Designing a minibinder against a peptidase S24/S26 domain protein

The binder covered a surface built mostly from beta strands, with a helix and loops alongside, where aromatic side chains lay among lysines and arginines. This surface belonged to a peptidase S24/S26A/S26B/S26C domain-containing protein from Mycoplasmatota. All structures and outcomes here were computed predictions, and none was confirmed by experiment.

The target sequence, possibly one domain of the protein: MIQNTILNQLNEKGFVVSKIRGVSMWPFFNQKNTQVYIKSALNYNKNDCILFLRDDGSLIMHRILYLKKDFFLVCGDNQSQLEKVYCSQIKGKMTEYYINGHTRRPIGIKYHVYVRWIRITRPIRVIRDLLKHIIKKIINKK

The starting binder, 65 residues long: MMFTEEEKEEATAILKEFLKNGEFEGTKEEFYRKTKVLEDTDDEELRRAIFIIFSELGLVEEVEV

Folding the sequences together gives this model.
């Protein structure tokens, strides 16, 4: 089956609706039931979920946590590592999402409370990820 | 591409039946071909529905997170 690419859809329509794959935006987004509407935009701000192109050619959607003078620092909601992303790498941002087909928007009190919670708890995820790395090294040595 | 009013009516019927029963006749490609006209419909709910369904059927690449 021939499948349209994200970039082709964005270029043709100015937006794309797609399923997500992976767990980096868990617990807010679940790959079993979530679709995202991503639209090209002129400006990007703190807390936006942005689609960007990495140097290896992969397209990733993560959240802007910090605005810097010349770039953004982004991180998946379930991750700890900050990634530098320049505006030239960004292809769009999520303006709607769908949970089991029901339309949602990334606005309102519940959404902003969630985003603040993931920002506050990121240090806990830093510790979690360090422990996973240490445990993995111990297991692989044996 | 130009679509006739008859084609739009057929596509709408196919989409509404899928939304009601979760079923469509033929292949995913045939479903896409017959309902593609709805991508440009003035009915926002219908347009959202068709793009969501196309995504769910795997007709668009998944977004990696």
């Amino acid at each position: 089956m021939i499948q349209n690419t994200i970039l082709n859809q964005l270029n043709e329509k100015g937006f794309v609706v797609s399923k997500i794959r992976g767990v980096s935006m868990w617990p807010f987004f679940n790959q079993k039931n979530t679709q995202v509407y991503i639209k090209s935009a002129l400006n990007y701000n703190k807390n936006d979920c942005i689609l960007f192109l990495r140097d290896d050619g992969s397209l990733i959607m993560h959240r802007i946590l910090y605005l810097k003078k010349d770039f953004f620092l982004v991180c998946g909601d379930n991750q700890s590592q900050l990634e530098k992303v320049y505006c030239s790498q960004i292809k769009g941002k999520m303006t709607e999402y769908y949970i089991n087909g029901h339309t949602r928007r990334p606005i309102g009190i519940k959404y902003h409370v969630y985003v603040r919670w993931i920002r506050i708890t990121r240090p806990i995820r830093v510790i979690r990820d360090l422990l996973k790395h240490i445990i993995k090294k111990i297991i692989n040595k044996k | 591409m130009m679509f006739t009013e008859e084609e739009k009516e057929e596509a709408t019927a196919i989409l509404k039946e899928f939304l009601k029963n979760g079923e469509f006749e033929g292949t995913k490609e045939e479903f896409y071909r017959k309902t593609k006209v709805l991508e440009d419909t003035d009915d926002e709910e219908l347009r959202r529905a068709i793009f969501i369904i196309f995504s769910e059927l795997g007709l668009v690449e998944e977004v990696e997170v």

Initially, the binder's third helix lay against target F15, V17 and Y98, while its C-terminal strand made backbone hydrogen bonds with target K19, R21 and M61. Each trial made substitutions in the parent sequence, meaning the best binder so far, and was compared with it.

Trial 1 made E39->W, replacing a loop glutamate that formed a salt bridge with target K13. The modelled interface deteriorated. Tryptophan rested against target Q9 and K13, which probably did not compensate for the lost charge pair.

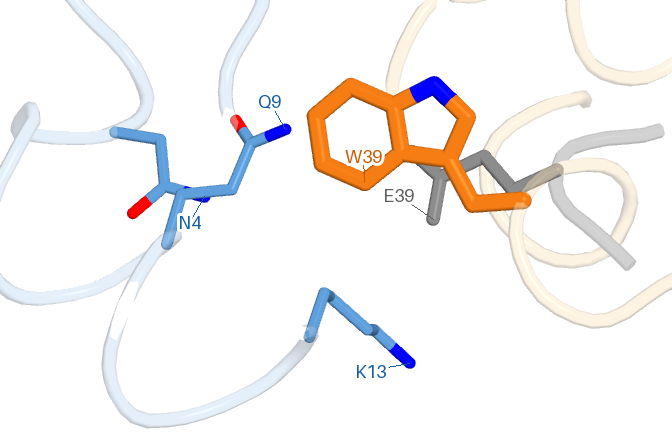
E39->W near target N4, Q9 and K13, with the old side chain gray, the new one orange and target residues blue. These views use one predicted model apiece and draw its polar contacts as dashes; the text counts only contacts that most of the models share.

Trial 2 made S55->E in helix 3, where serine touched target V17 and S18 and hydrogen-bonded to the K19 backbone. The modelled interface improved, and this became the parent sequence. Glutamate hydrogen-bonded to target Q35, and the binder shifted, bringing its second helix against target K13 and F15. The gain may have come as much from this repositioning as from the new bond.

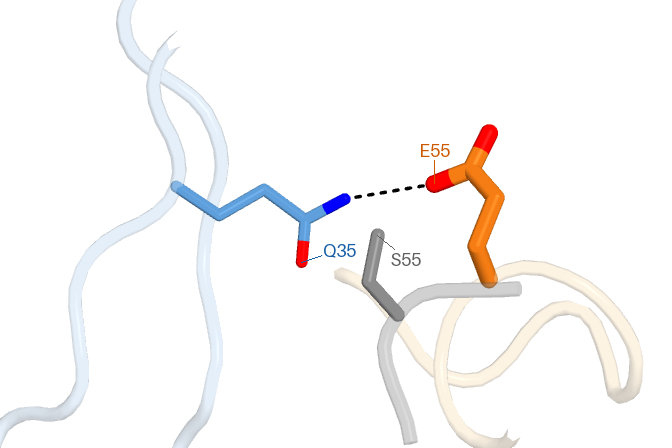
S55->E beside target Q35, with the old binder laid onto the new pose.

Trial 3 combined K36->Q/E44->L. In helix 2, K36 lay on target F15, near the like charge of target K39; in helix 3, E44 grazed target T103. The modelled interface deteriorated sharply. The binder could not be placed reliably, leaving no contacts to explain why.

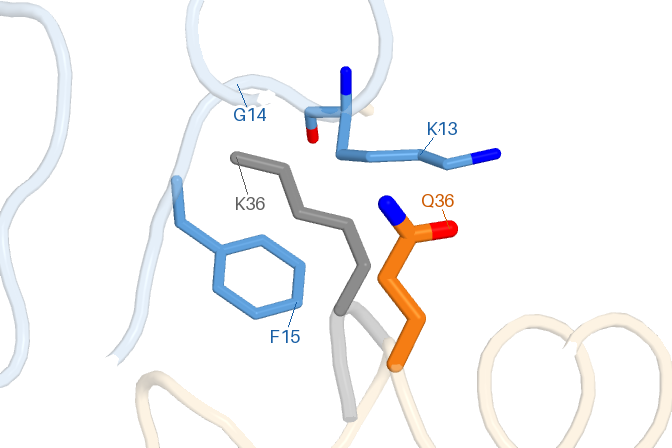
K36->Q near target K13, G14 and F15, with the variant laid onto the earlier pose.

Trial 4 tested E44->L alone, at that marginal contact with target T103. Again the modelled interface deteriorated greatly, with no dependable placement. This substitution was thus sufficient to disrupt this parent sequence, although the glutamate's sparse contacts gave no reason for it.

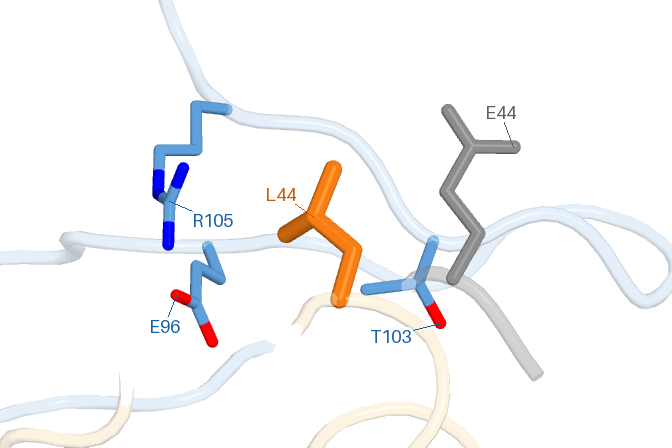
E44->L with target E96, T103 and R105.

Trial 5 made Y32->S/E39->R. Y32 in helix 2 hydrogen-bonded to target Q9 and leaned on K13 and F15, while binder E39 now bonded to target Y37 and K39. A large deterioration of the modelled interface followed, and the binder's position became uncertain. Losing the ring, putting a positive charge near target K39, or both could have been responsible.

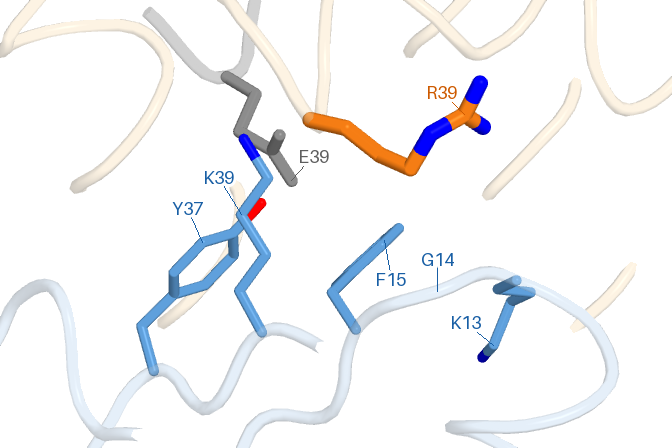
E39->R with target K13, F15, Y37 and K39.

Trial 6 paired K36->Q/I52->E, changing the lysine on target F15 and a helix 3 isoleucine that brushed target Y98. The modelled interface deteriorated markedly. Yet glutamine kept the F15 contact and bonded to the target K13 backbone, and glutamate hydrogen-bonded to Y98. These plausible contacts did not explain the loss.

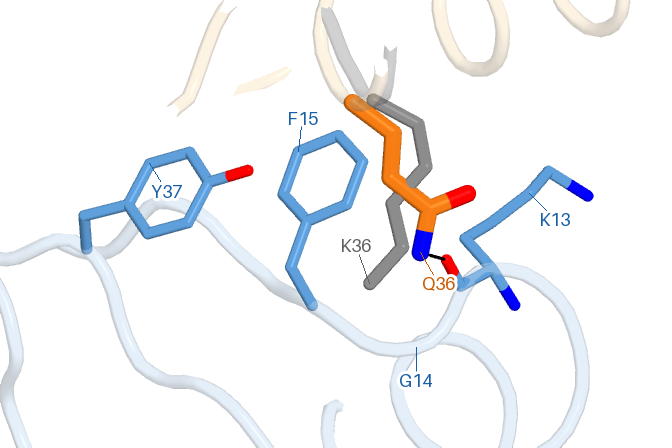
K36->Q with target K13, G14, F15 and Y37.

Trial 7 introduced Y32->F/D40->G/R48->A/V60->N. Y32 bonded to target Q9, loop residue D40 skimmed target R105, and R48 in helix 3 met target Y98 and G101. V60, just before the binder's strand, nestled against target V17, S18, K19 and Q35. The modelled interface deteriorated severely, and no trustworthy arrangement emerged. Lost hydrogen bonds or a polar amide replacing valine may have mattered, but the effects could not be separated.

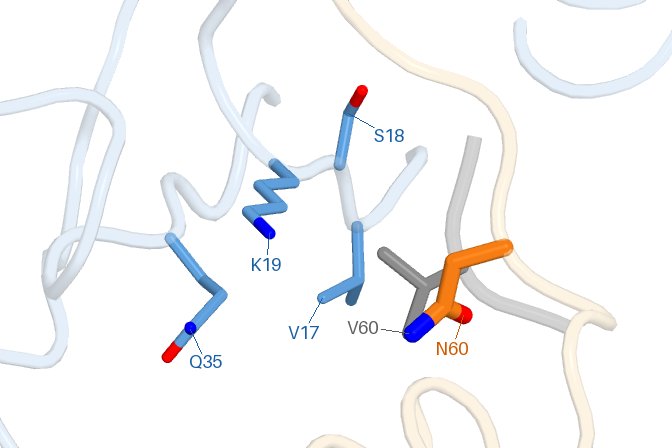
V60->N among target V17, S18, K19 and Q35.

Trial 8 made E29->D/R47->V. E29 in helix 2 formed a salt bridge with target K13, and R47 in helix 3 formed one with target E96. The modelled interface deteriorated. Aspartate preserved its bridge, whereas valine touched target E96 and T103 without pairing charges, making the lost arginine the likelier cause.

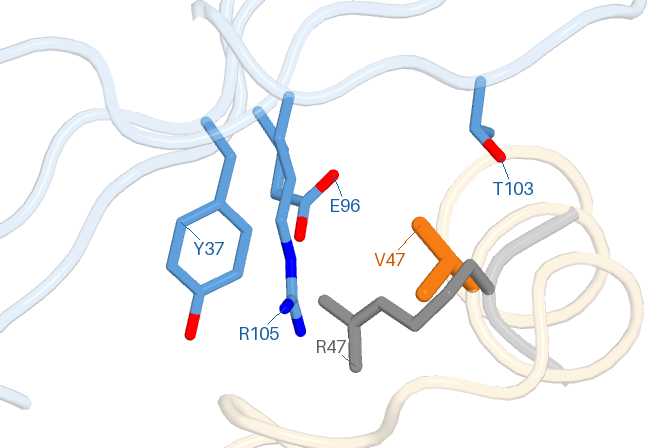
R47->V with target Y37, E96, T103 and R105.

Trial 9 brought together E39->K/F54->L/E62->K/V65->F. E39 and strand residue E62 paired with target K39 and R21, respectively. F54 in helix 3 covered target F15 and V17, and the terminal V65 fitted against target I20, G22, S24 and M25. The modelled interface deteriorated greatly, leaving no reliable complex. Charge reversal beside basic target residues was a plausible cause, though the hydrophobic changes could also have contributed.

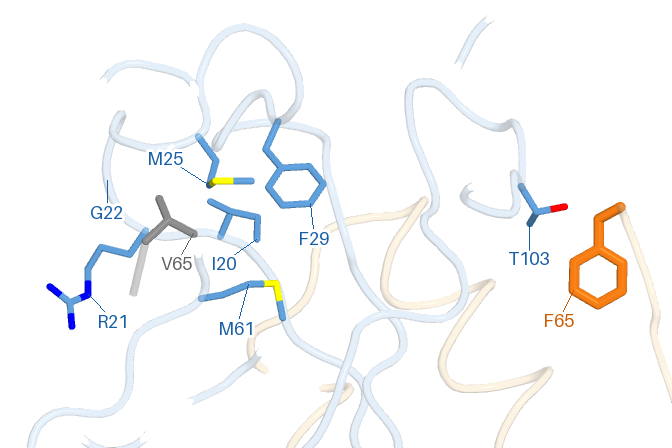
V65->F near target I20, G22, M25 and M61, with the variant laid onto the earlier pose.

Trial 10 tested E61->G in the strand. The glutamate contacted target T5, I6, V16 and S18, and its backbone paired with target V17 and K19. The modelled interface deteriorated steeply, and the binder lacked a convincing position. Glycine removes side-chain contacts and loosens the backbone, which this parent sequence apparently could not accommodate.

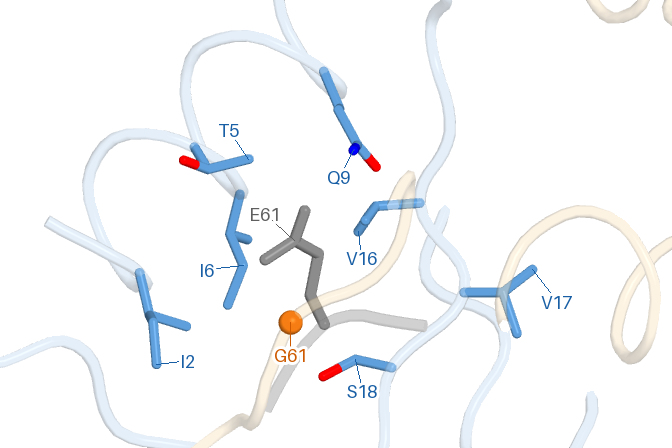
E61->G with target T5, I6, V16, V17 and S18.

Trial 11 made T35->S/E55->D. T35 in helix 2 sat against target F15 and Y37, and E55 bonded to target Q35. The modelled interface was essentially unchanged, and the parent sequence was retained. Both smaller residues made only faint contact with their partners, suggesting that the Q35 hydrogen bond was dispensable.

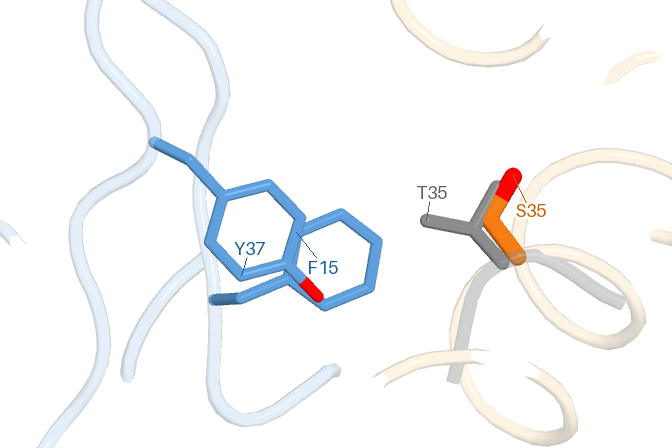
T35->S beside target F15 and Y37.

Trial 12 combined E44->L/F54->A, changing the glutamate near target T103 and the ring on target F15 and V17. The modelled interface improved, and both substitutions entered the parent sequence. Leucine lay against target T103 and R105, alanine still touched target V17, and binder F51 gained contact with target V36 and Y97. Compared with trial 4, only the alanine differed, so removing the ring perhaps let helix 3 settle in a way that suited leucine. F54->A was never tested alone.

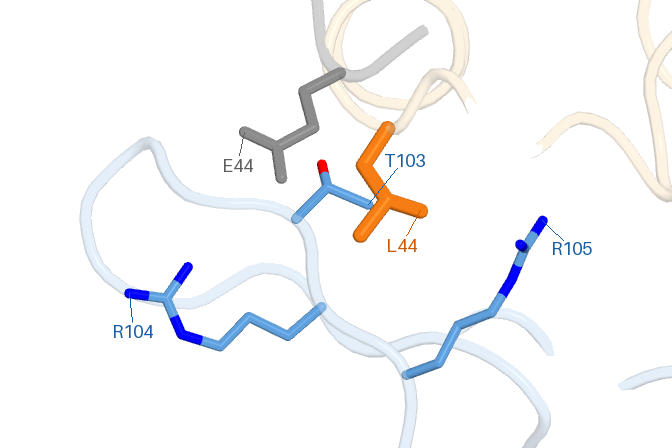
E44->L with target T103, R104 and R105.

Trial 13 made E45->D/E61->G. E45 in helix 3 had no persistent target contact, while the E61 side chain rested on target T5, I6 and V16. The modelled interface deteriorated substantially. Glycine bonded to target S18 and K19 but no longer paired with V17, and contacts with target Q35, K39 and E96 were lost elsewhere. A looser strand may have unsettled the wider interface.

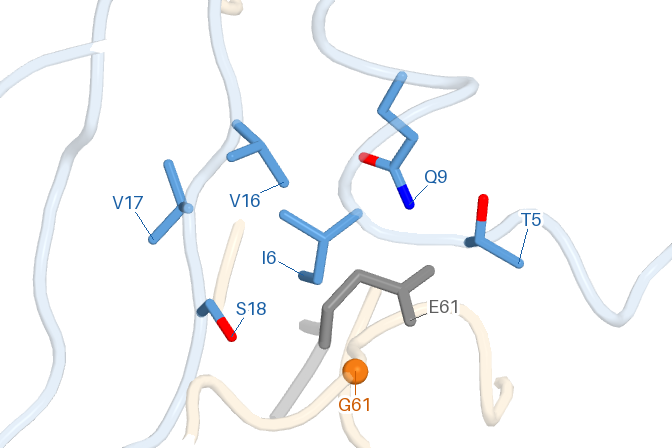
E61->G near target T5, I6, Q9, V16, V17 and S18.

Trial 14 introduced F51->P/E64->K. F51 in helix 3 was surrounded by target residues including V17, Y37, Y97 and Y98. E64 in the strand formed a salt bridge with target R21 and a backbone bond with target M61. The modelled interface deteriorated drastically, with no credible placement. Proline removes the ring and tends to break helices, making it the stronger suspect, although the charge reversal may have added to the damage.

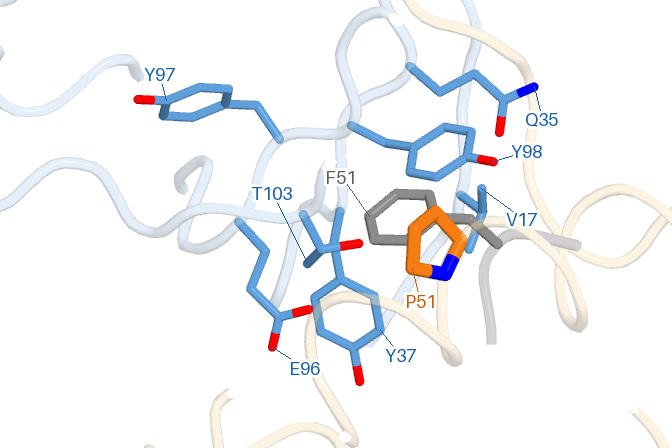
F51->P among target V17, Y37, Y97 and Y98, with the variant laid onto the earlier pose.

Trial 15 made E64->M, replacing the same partner of target R21. The modelled interface held about steady, and the substitution was not kept. Methionine lay along R21 and preserved the backbone bond to target M61, so the salt bridge seemed to contribute little.

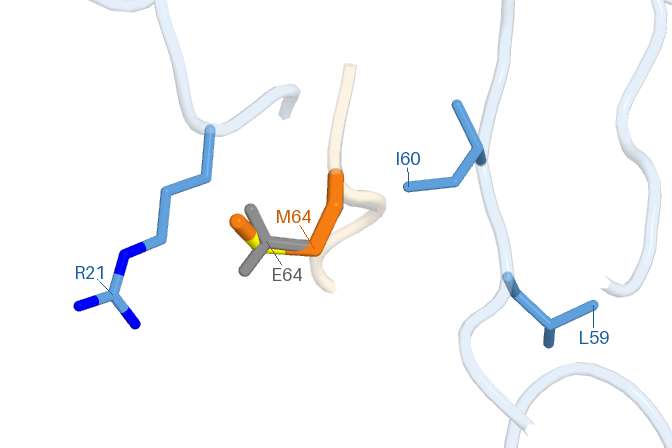
E64->M with target R21, L59 and I60.

Trial 16 combined T35->S/E39->D/I52->E/E61->G. T35 touched target F15 and Y37, E39 bonded to target Y37 and K39, I52 lightly met target Y98, and E61 lay on target T5, I6 and V16. The modelled interface improved, and all four were carried forward. Serine hydrogen-bonded to target Y37, aspartate kept the K39 bridge, and glutamate bonded to Y98. Glycine retained backbone pairing with both target V17 and K19, which may explain why it was tolerated here. No single substitution could be credited.

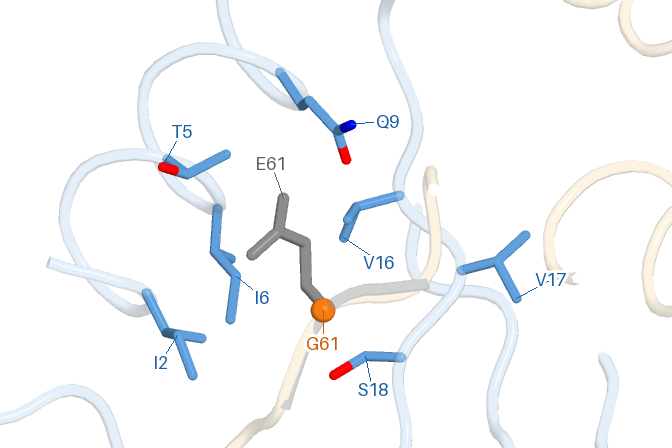
E61->G beside target I2, T5, I6, V16, V17 and S18.

The best design came from trial 16 and carried T35->S/E39->D/E44->L/I52->E/F54->A/S55->E/E61->G. Its modelled interface was greatly improved over the start and was predicted with confidence.

The final sequence: MMFTEEEKEEATAILKEFLKNGEFEGTKEEFYRKSKVLDDTDDLELRRAIFEIAEELGLVGEVEV

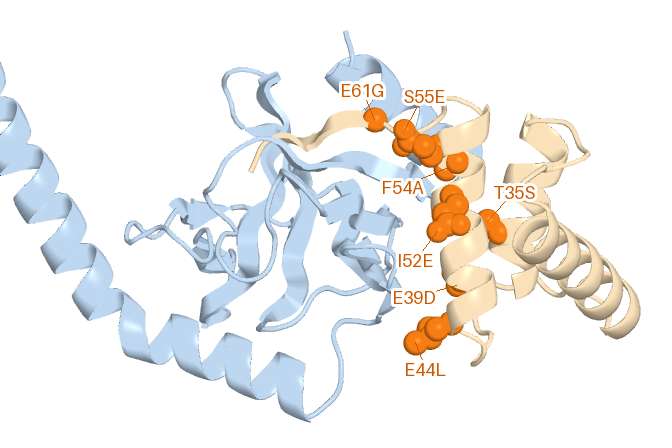
The final complex, with the target pale blue, the binder pale orange and side chains that differ from the start as orange spheres.

Against this target, the predictions favored a binder strand at positions 61 to 65 whose backbone paired with target V17, K19, R21 and M61, with valines at binder positions 60, 63 and 65 supplying packing. The best models also kept aromatic rings at binder positions 32 and 51, although neither these nor the valines were tested singly. They favored acidic residues at 29, 39 and 62, facing target K13, K39 and R21, and arginine at 47, facing target E96. Either acid appeared to serve at 55, and position 64 accepted methionine.

The predictions disfavored tryptophan at 39, and designs that placed positive charges opposite target K39 or R21 or proline in helix 3. Leucine at 44 was favored only alongside alanine at 54, and glutamate at 52 and glycine at 61 only in the final combination, so these are best kept with the substitutions that accompanied them.